Researcher: The target is a DUF3173 domain-containing protein from Flavobacteriales, possibly one domain of it. The binder is a nanobody, and each chain is numbered sequentially as shown.
Target: MKKTNTYEPIDREIVKQMSIDIQAYLVENNLERVKTKDLMPFLIEKGYFPHDRKKGYPLRQILNDLERSEELSLLPQASPEKLEVEREKDKSKKISTYWYFNPVK
Starting binder: EVQLQASGGGLVQAGGSLRLSCAASGSVSRFLTMAWYRQSPGKERELVAKSIVGNPNYADSVKGRFTISNDAAKNTVDLQMNSLKPEDTAVYYCNAVLFAGPEGDYLTQRVWGQGTQVTVSS

Predicted starting complex, target first:
Amino acid sequence: MKKTNTYEPIDREIVKQMSIDIQAYLVENNLERVKTKDLMPFLIEKGYFPHDRKKGYPLRQILNDLERSEELSLLPQASPEKLEVEREKDKSKKISTYWYFNPVK
Amino acid sequence: EVQLQASGGGLVQAGGSLRLSCAASGSVSRFLTMAWYRQSPGKERELVAKSIVGNPNYADSVKGRFTISNDAAKNTVDLQMNSLKPEDTAVYYCNAVLFAGPEGDYLTQRVWGQGTQVTVSS
């Protein structure tokens, strides 16, 4: 029988709540330029993720989805930095995205 | 597959109280949102209360009278309804969003429960 997979990206209302919680966390701890891996413990404690894997991968998937949908304004603390990186294996070059979080004013 | 079962409805006099409970079947679920909707005959289904990662919000018509809460030990989301009015008479439905997919960590699934009847007599 055909298996139907109806999974969806995280709802934008949840992203909006995540932005509120991230803002409070960054301000309360006087933090800036925080990486995805370093936000994961806080986000897990708040209930946004059940666990971490690959040092912030679940959060990076949400960020990539927001970027593709032109909805990054829903999470304004996040800023992408695009860098050209050379692969060790075959010397090819690729664009890698690194995400940093800062409080908004 | 997770299924939701709403319970706790019944007949109550105006001014009375009821507590609805929405329980997940199967294994423990990680809920991102929980919500209660209601539908009266001849009307559209309307949102009554919603909790987004533990942050509640209510329809204006129920603010101050209804409280949504999570009981992690029972794996339920409850709706405490106080100061009930005949206008609250409806079938109440629960809804949840939870993590899903192969890794269960960034994709989601929405699940609805069957309704429970609440009748408030004057």
Structures and outcomes alike are computed, with binding judged by a model's confidence in the interface, and nothing here is measured.

Researcher: Trial 1 combines Phe99Pro and Arg110Lys, both in CDR3. Phe99 packs on the target's Tyr48, Phe49 and Pro50; Arg110 forms a salt bridge with its Asp11. Gain, loss or no change from Phe99Pro plus Arg110Lys?

Modeller: Gain, by the predictions, so both substitutions enter the parent. Pro99 keeps only the target's Pro50, while Lys110 pairs with Glu8 as well as Asp11. The second acidic partner may help, but the trial can't separate the two changes.

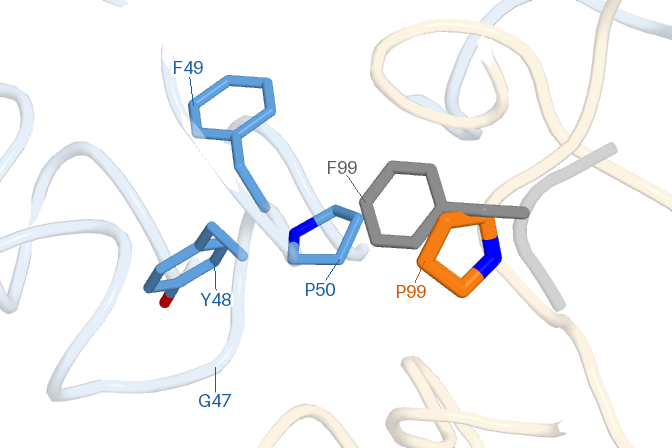
Phe99Pro, with the old side chain in gray, the new one in orange and the target's Gly47, Tyr48, Phe49 and Pro50 in blue. In every panel, a dashed line is a polar contact in that particular model; the text goes by what most predictions agree on, which may be fewer bonds.

Researcher: Trial 2 takes that parent and adds Ile52Ala in CDR2 and Gly101Arg in CDR3. Ile52 packs on the target's Glu13, Ile14 and Gln17; Gly101 only grazes Tyr7. What's the verdict on Ile52Ala plus Gly101Arg?

Modeller: Unfavourable, with much weaker predicted binding; the parent stands. Ala52 just brushes the target's Ile14, Arg101 finds no lasting partner, and the binder shifts its pose. A likely factor is that alanine is too small to replace isoleucine's packing.

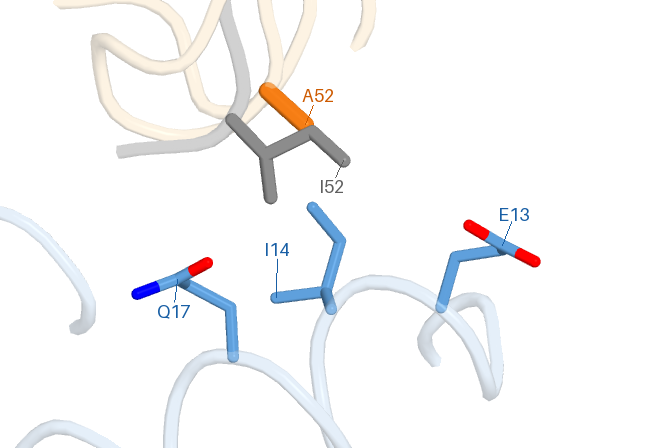
Ile52Ala beside the target's Glu13, Ile14 and Gln17.

Researcher: Trial 3 is Arg30Lys in CDR1 with Tyr106Met in CDR3. Arg30's side chain hydrogen-bonds to the target's backbone at Glu45 and packs on Gly47. Tyr106 packs on Pro58, Gln61 and Ile62. My supervisor asked me to check this, so I would be grateful for your help: is the Arg30Lys, Tyr106Met version a better binder than the parent?

Modeller: No, it's predicted to be a much poorer binder, and the parent is kept. Lys30 retains the bond to Glu45 but not the Gly47 packing. Met106 holds Gln61 and reaches Asp65, yet loses Pro58 and Ile62. Losing tyrosine's broad aromatic face probably hurts.

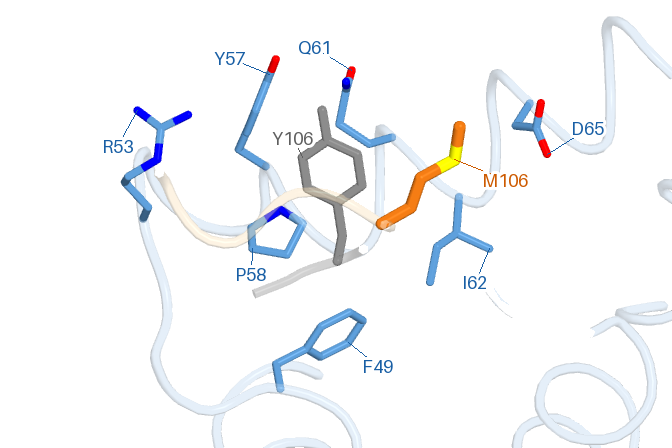
Tyr106Met near the target's Phe49, Arg53, Tyr57, Pro58, Gln61, Ile62 and Asp65.

Researcher: Trial 4 pairs Pro102Arg with Lys110Ser, both in CDR3. Pro102 packs on the target's Tyr7; Lys110 has its salt bridges with Glu8 and Asp11. Predict the consequence of Pro102Arg plus Lys110Ser for target engagement.

Modeller: Probably weaker engagement, so neither is carried forward. Arg102 merely skims the target's Arg53, and Ser110 has no steady contact. The likeliest cost is the missing positive charge opposite Glu8 and Asp11.

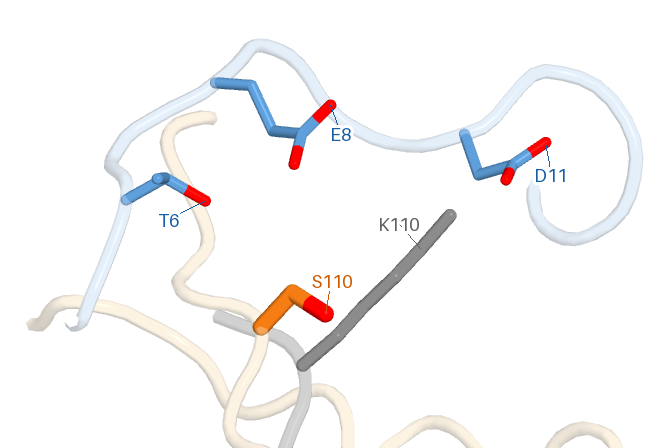
Lys110Ser beside the target's Thr6, Glu8 and Asp11.

Researcher: Trial 5 returns to Tyr106Met, now with Leu107Asp. In the parent, Tyr106 packs on the target's Pro58, Gln61 and Ile62, and Leu107 on Tyr7. Gain, loss or no change from Tyr106Met plus Leu107Asp?

Modeller: Loss, and a large one, in the predictions; the parent is unchanged. Met106 touches Pro9, Gln61, Ile62 and Asp65, while Asp107 leaves Tyr7 and sits against Glu8. Placing one acid against another is probably unfavourable, though Met106 may contribute.

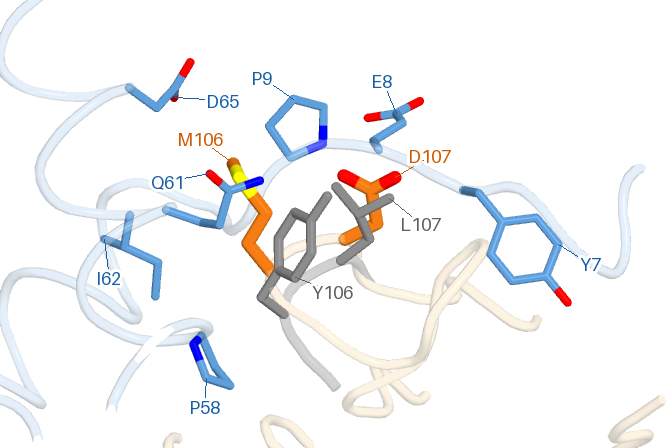
Tyr106Met and Leu107Asp near the target's Tyr7, Glu8, Pro9, Pro58, Gln61, Ile62 and Asp65.

Researcher: Trial 6 has four substitutions: Thr33Arg in CDR1, and Ala100Tyr, Gly101Met and Glu103Phe in CDR3. Thr33 packs on the target's Ile14 and Ala100 on Tyr7. Gly101 hardly reaches Tyr7. Glu103 packs on Arg53, and its backbone hydrogen-bonds to His51. What's the verdict on this set?

Modeller: Favourable: predicted binding improves, and all four join the parent. The pose shifts. Arg33 forms a salt bridge with the target's Glu13, Tyr100 stays on Tyr7, and Met101 packs on Pro50, His51 and Pro58. Phe103 has no steady contact, and the binder's Asp105 loses its salt bridge with Arg53. Arg33's charge pairing and Met101's greasy packing plausibly outweigh that, but no variant isolates them.

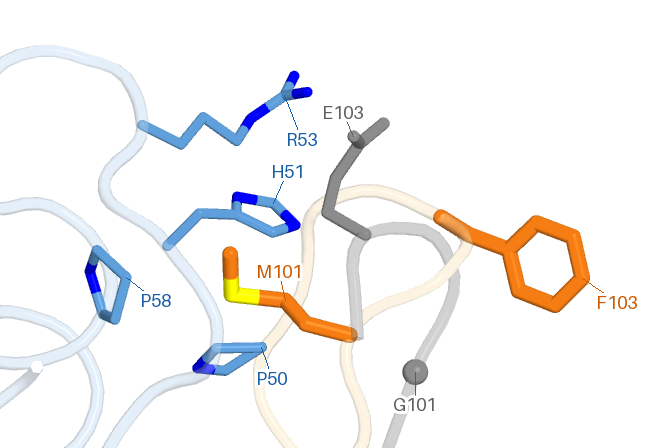
Gly101Met and Glu103Phe, the old binder laid onto the new pose, with the target's Pro50, His51, Arg53 and Pro58.

Researcher: Trial 7 builds on the new parent with Lys50Arg, Ile52Asn and Val53Ser in CDR2, plus Tyr100Ile in CDR3. Lys50 has a salt bridge with the target's Glu13. Ile52 packs on Glu13, Ile14 and Gln17, Val53 on Gln17 and Tyr48, and Tyr100 on Tyr7. My supervisor asked me about this one too: is it a better binder than the parent?

Modeller: No, a much poorer one by prediction, so the parent remains. Arg50 and Asn52 make no steady contact, Ser53 keeps only Gln17, and Ile100 still packs on Tyr7. Swapping greasy CDR2 side chains for small polar ones probably weakens the packing there.

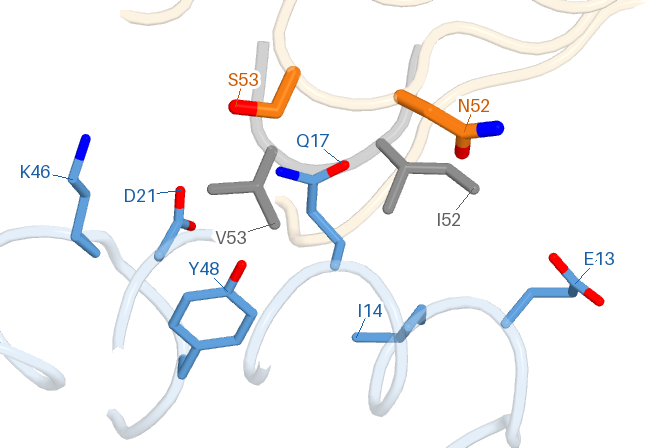
Val53Ser and Ile52Asn near the target's Glu13, Ile14, Gln17, Asp21, Lys46 and Tyr48.

Researcher: Trial 8 tries Ile52Pro with Tyr100Gln. Ile52 again covers the target's Glu13, Ile14 and Gln17; Tyr100 packs on Tyr7. Predict the consequence of Ile52Pro plus Tyr100Gln for target engagement.

Modeller: Probably weaker engagement; the parent holds. Pro52 has only faint contact with the same three target residues, whereas Gln100 still packs on Tyr7. The lost isoleucine packing is the more visible cost.

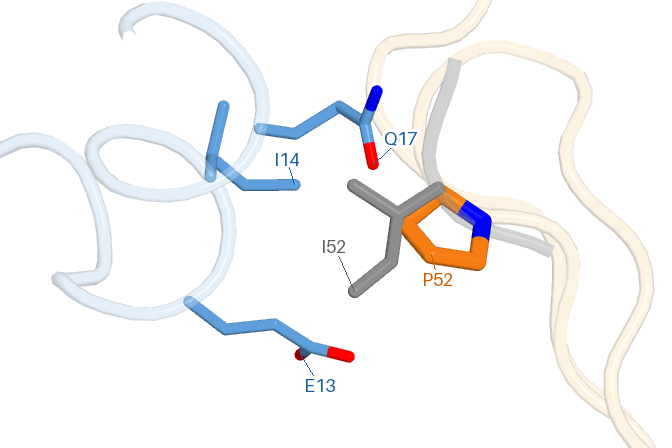
Ile52Pro beside the target's Glu13, Ile14 and Gln17.

Researcher: Trial 9 joins Arg33His in CDR1 to Val111Tyr in CDR3. Arg33 has its salt bridge with the target's Glu13, and Val111 packs on Asn5. Gain, loss or no change from Arg33His plus Val111Tyr?

Modeller: Loss, predicted to be large, and the parent is retained. His33 lightly touches the target's Asp11 and Ile14, Tyr111 has little hold on Asn5, and the binder's Glu1 and Val2 let go of Asn5. Histidine, mostly uncharged at neutral pH, is probably a weak substitute for arginine here.

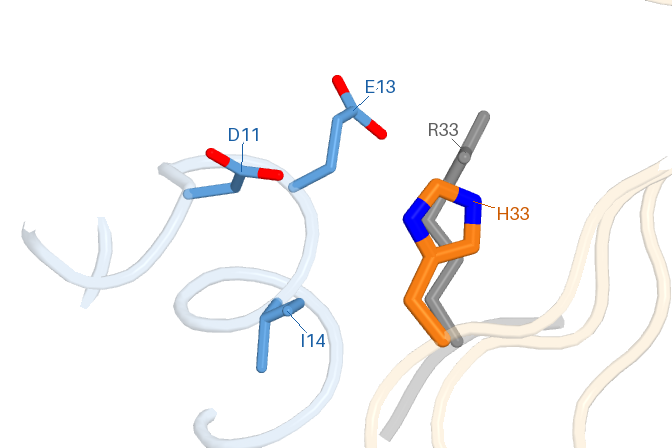
Arg33His near the target's Asp11, Glu13 and Ile14.

Researcher: Trial 10 enlarges two side chains, with Leu32Tyr in CDR1 and Val53Ile in CDR2. Leu32 packs on the target's Tyr48, Val53 on Gln17 and Tyr48. What's the verdict on Leu32Tyr plus Val53Ile?

Modeller: Unfavourable, with much weaker predicted binding; the parent stays. Yet both gain contacts: Tyr32 adds the target's Ile14 and Gly47, and Ile53 adds Lys46 and Gly47. Meanwhile the binder's Asp105 loses its hydrogen bond to Tyr57, and Tyr106 loses Tyr48 and Pro58. The added bulk may disturb CDR3.

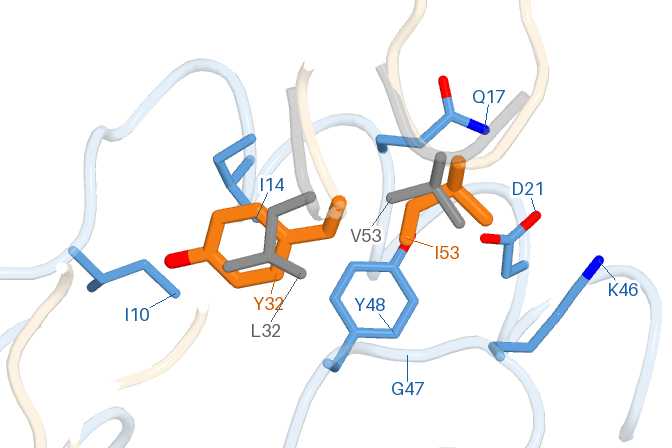
Val53Ile and Leu32Tyr near the target's Ile10, Ile14, Gln17, Asp21, Lys46, Gly47 and Tyr48.

Researcher: Trial 11 combines Arg33Glu, Tyr100Ser, Asp105Glu and Tyr106Asp. Arg33 pairs with the target's Glu13, Tyr100 packs on Tyr7, and Asp105 hydrogen-bonds to Tyr57. Tyr106 packs on Ile10, Tyr48, Phe49, Pro58 and Ile62; its side chain bonds to Tyr48's backbone, its own backbone to Gln61. For my supervisor again: is this version a better binder than the parent?

Modeller: No, it's predicted to be far poorer, and the parent survives. Glu33 sits near the target's Asp11 and Glu13, and Asp106 near Asp65. Ser100 stays on Tyr7, and Glu105 even gains a salt bridge with Arg53. Repulsion between like charges is a probable cause, alongside the lost tyrosine packing.

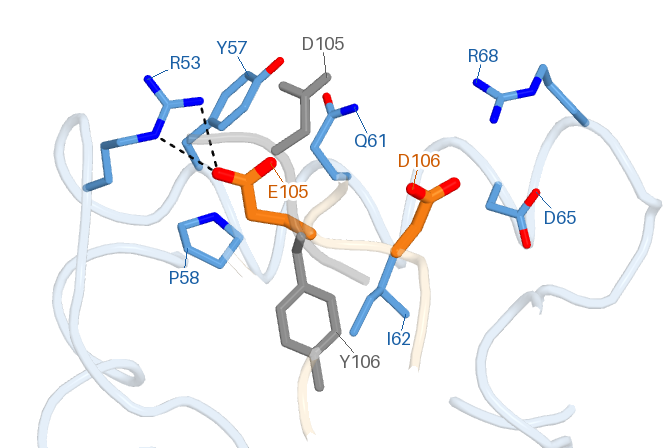
Tyr106Asp and Asp105Glu, the old binder laid onto the new pose, with the target's Arg53, Tyr57, Pro58, Gln61, Ile62, Asp65 and Arg68.

Researcher: Trial 12 is Arg30Phe and Leu32Val in CDR1 with Tyr100Asp and Lys110Arg in CDR3. Arg30 bonds to the target's Glu45 backbone and packs on Gly47; Leu32 packs on Tyr48 and Tyr100 on Tyr7. Lys110 has salt bridges with Glu8 and Asp11, plus backbone pairing with Thr6. Predict the consequence for target engagement.

Modeller: Probably much weaker engagement, so the parent is untouched. Phe30 loses the Glu45 bond but packs on the target's Gly47 and Phe49. Val32 adds Ile14, Asp100 stays on Tyr7, and Arg110 keeps both salt bridges. These contacts don't clearly explain so large a drop.

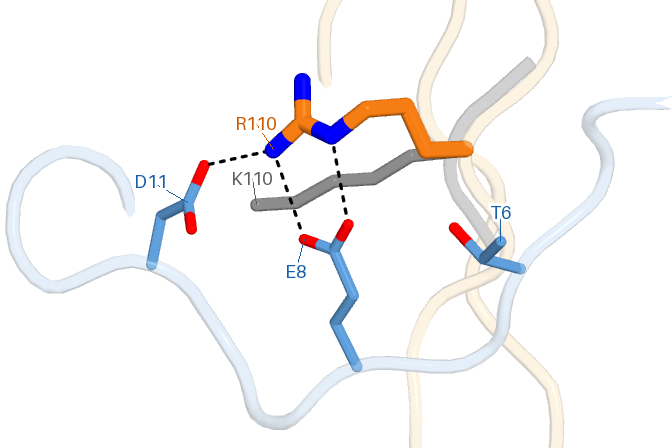
Lys110Arg beside the target's Thr6, Glu8 and Asp11.

Researcher: Trial 13 changes CDR3 alone: Pro99Lys, Tyr100Lys, Met101Phe and Asp105Ala. Pro99 packs on the target's Phe49 and Pro50, Tyr100 on Tyr7, and Met101 on Pro50, His51 and Pro58. Asp105 hydrogen-bonds to Tyr57. Gain, loss or no change from these four?

Modeller: Loss, again large by prediction; none is adopted. Lys99 has no steady contact, Lys100 still packs on Tyr7, Phe101 keeps only Pro50, and Ala105 scarcely meets Gln61. Charged Lys99 probably suits the greasy Phe49 and Pro50 poorly, but the four changes can't be ranked.

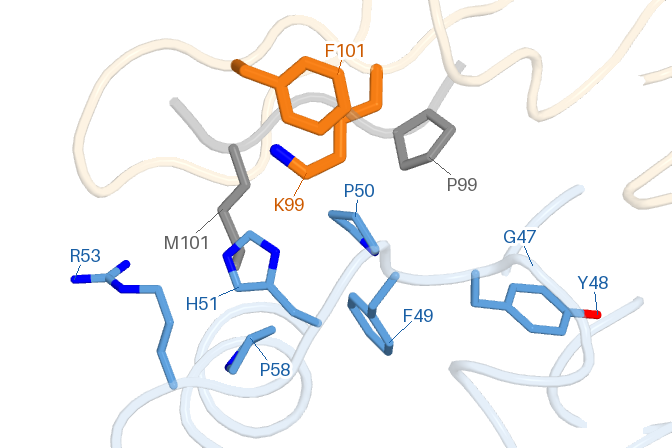
Pro99Lys and Met101Phe near the target's Gly47, Tyr48, Phe49, Pro50, His51, Arg53 and Pro58.

Researcher: Trial 14 pairs Arg33Asn with Lys110Tyr. Arg33 has a salt bridge with the target's Glu13, Lys110 with Glu8 and Asp11. What's the verdict on Arg33Asn plus Lys110Tyr?

Modeller: Unfavourable, with much weaker predicted binding, leaving the parent in place. Asn33 finds no steady partner. Tyr110 keeps its packing on the target's Glu8 and backbone pairing with Thr6, but no salt bridge. Removing two positive charges facing acids is the likely problem.

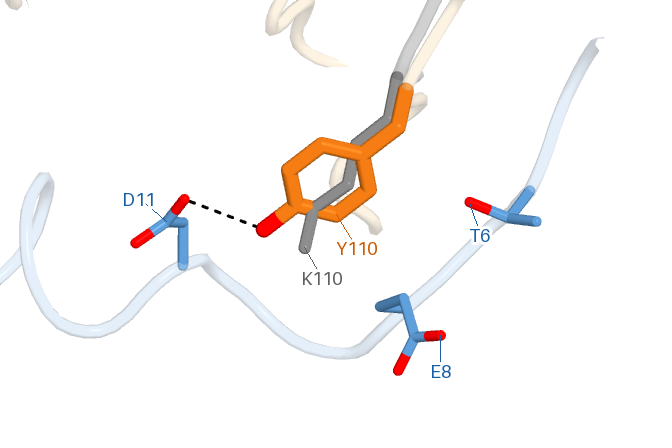
Lys110Tyr beside the target's Thr6, Glu8 and Asp11.

Researcher: Trial 15 is Ile52His with Tyr100Phe. Ile52 packs on the target's Glu13, Ile14 and Gln17, Tyr100 on Tyr7. My supervisor wants this checked as well: is it a better binder than the parent?

Modeller: No, the prediction makes it much poorer, and the parent carries on. His52 keeps only Gln17. Phe100 leaves Tyr7 for the target's Ile14, Tyr48, Phe49 and Ile62, while the binder's Val53 and Asn55 lose their contacts. Phe100's new greasy packing probably doesn't repay what CDR2 gives up.

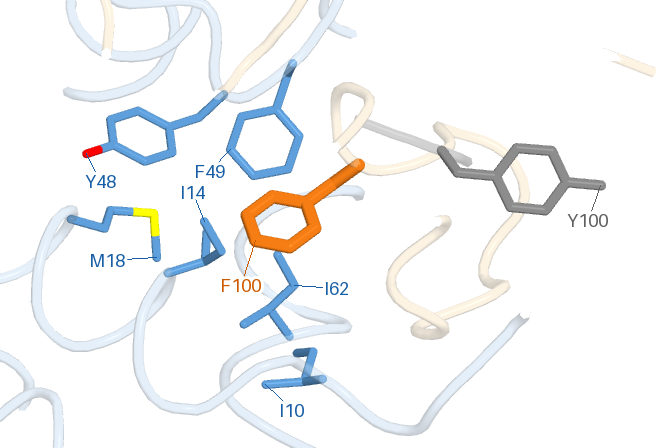
Tyr100Phe, the old binder laid onto the new pose, with the target's Ile10, Ile14, Met18, Tyr48, Phe49 and Ile62.

Researcher: Trial 16 has Lys50His, Pro99His, Thr108Ile and Lys110Gln. Lys50 pairs with the target's Glu13, Pro99 packs on Phe49 and Pro50, and Lys110 pairs with Glu8 and Asp11. Thr108 packs on Ile10, shares backbone pairing with Glu8, and its side chain also bonds to Glu8's backbone. Predict the consequence for target engagement.

Modeller: Probably much weaker engagement; the parent is kept. His50 touches Glu13 without a salt bridge, and Gln110 has only a hydrogen bond to Glu8. Ile108 loses its side-chain bond, though His99 gains bonds to the target's backbone at Gly47 and Tyr48. Fewer charge pairs are a likely factor.

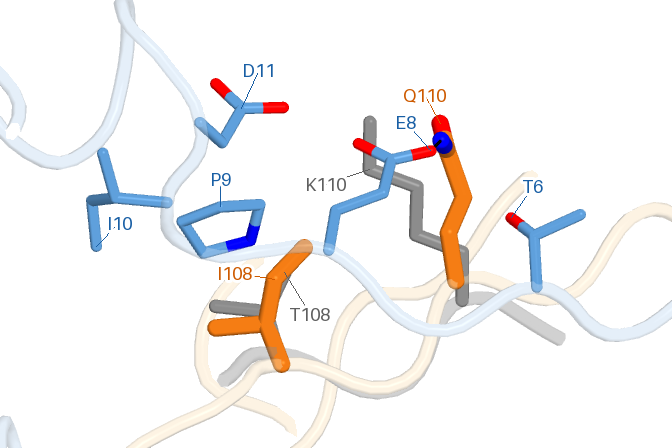
Thr108Ile and Lys110Gln near the target's Thr6, Glu8, Pro9, Ile10 and Asp11.

Researcher: Trial 17 combines Ile52Val, Tyr100Ala, Thr108Gln and Lys110Arg. The old contacts are as before: Ile52 on the target's Glu13, Ile14 and Gln17; Tyr100 on Tyr7; Thr108 on Glu8 and Ile10; Lys110 paired with Glu8 and Asp11. Gain, loss or no change?

Modeller: Loss, according to the predictions, and the parent is unchanged. Val52 drops the target's Ile14, Ala100 stays on Tyr7, Gln108 adds Pro9 and Asp11, and Arg110 keeps both salt bridges. Valine's smaller side chain may cost some packing, but the contacts leave much unexplained.

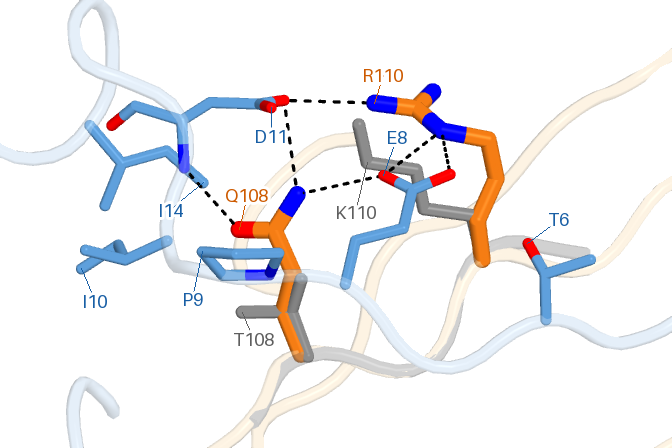
Thr108Gln and Lys110Arg near the target's Thr6, Glu8, Pro9, Ile10, Asp11 and Ile14.

Researcher: Which design is best overall?

Modeller: The parent formed in trial 6, predicted to bind far better than the start. It carries Thr33Arg, Phe99Pro, Ala100Tyr, Gly101Met, Glu103Phe and Arg110Lys.
Best binder: EVQLQASGGGLVQAGGSLRLSCAASGSVSRFLRMAWYRQSPGKERELVAKSIVGNPNYADSVKGRFTISNDAAKNTVDLQMNSLKPEDTAVYYCNAVLPYMPFGDYLTQKVWGQGTQVTVSS

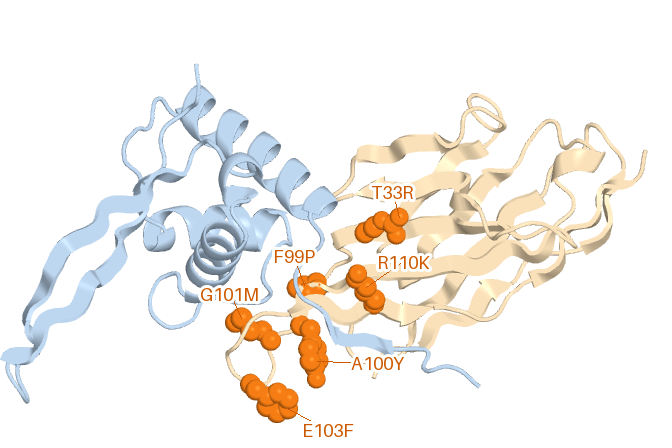
The whole final complex, target pale blue and binder pale orange, with side chains that differ from the start as orange spheres.

Researcher: What does this target want from a binder?

Modeller: The predictions favor positive charge facing its acids: Arg33 and Lys50 near Glu13, Lys110 near Glu8 and Asp11. Avoid acids at 33, and be wary of neutral replacements at all three. Charge isn't sufficient, since Lys50Arg and Lys110Arg also sit in losing sets.

At 52, keep isoleucine over Glu13, Ile14 and Gln17; alanine, asparagine, proline, histidine and valine all appear in weaker designs. Val53 and Leu32 also look best left alone, as more contact there brings no gain.

In CDR3, favor Tyr106's broad aromatic packing around Tyr48, Phe49, Pro58 and Ile62, over methionine or aspartate. Met101 suits Pro50, His51 and Pro58, and Pro99 suits Phe49 and Pro50. Keep Thr108 beside Glu8 and Ile10. Tyr100 belongs to the best design, but most replacements still touch Tyr7, so its advantage is unclear.

Every trial mixes substitutions, so these are preferences for combinations, not proven effects of single residues.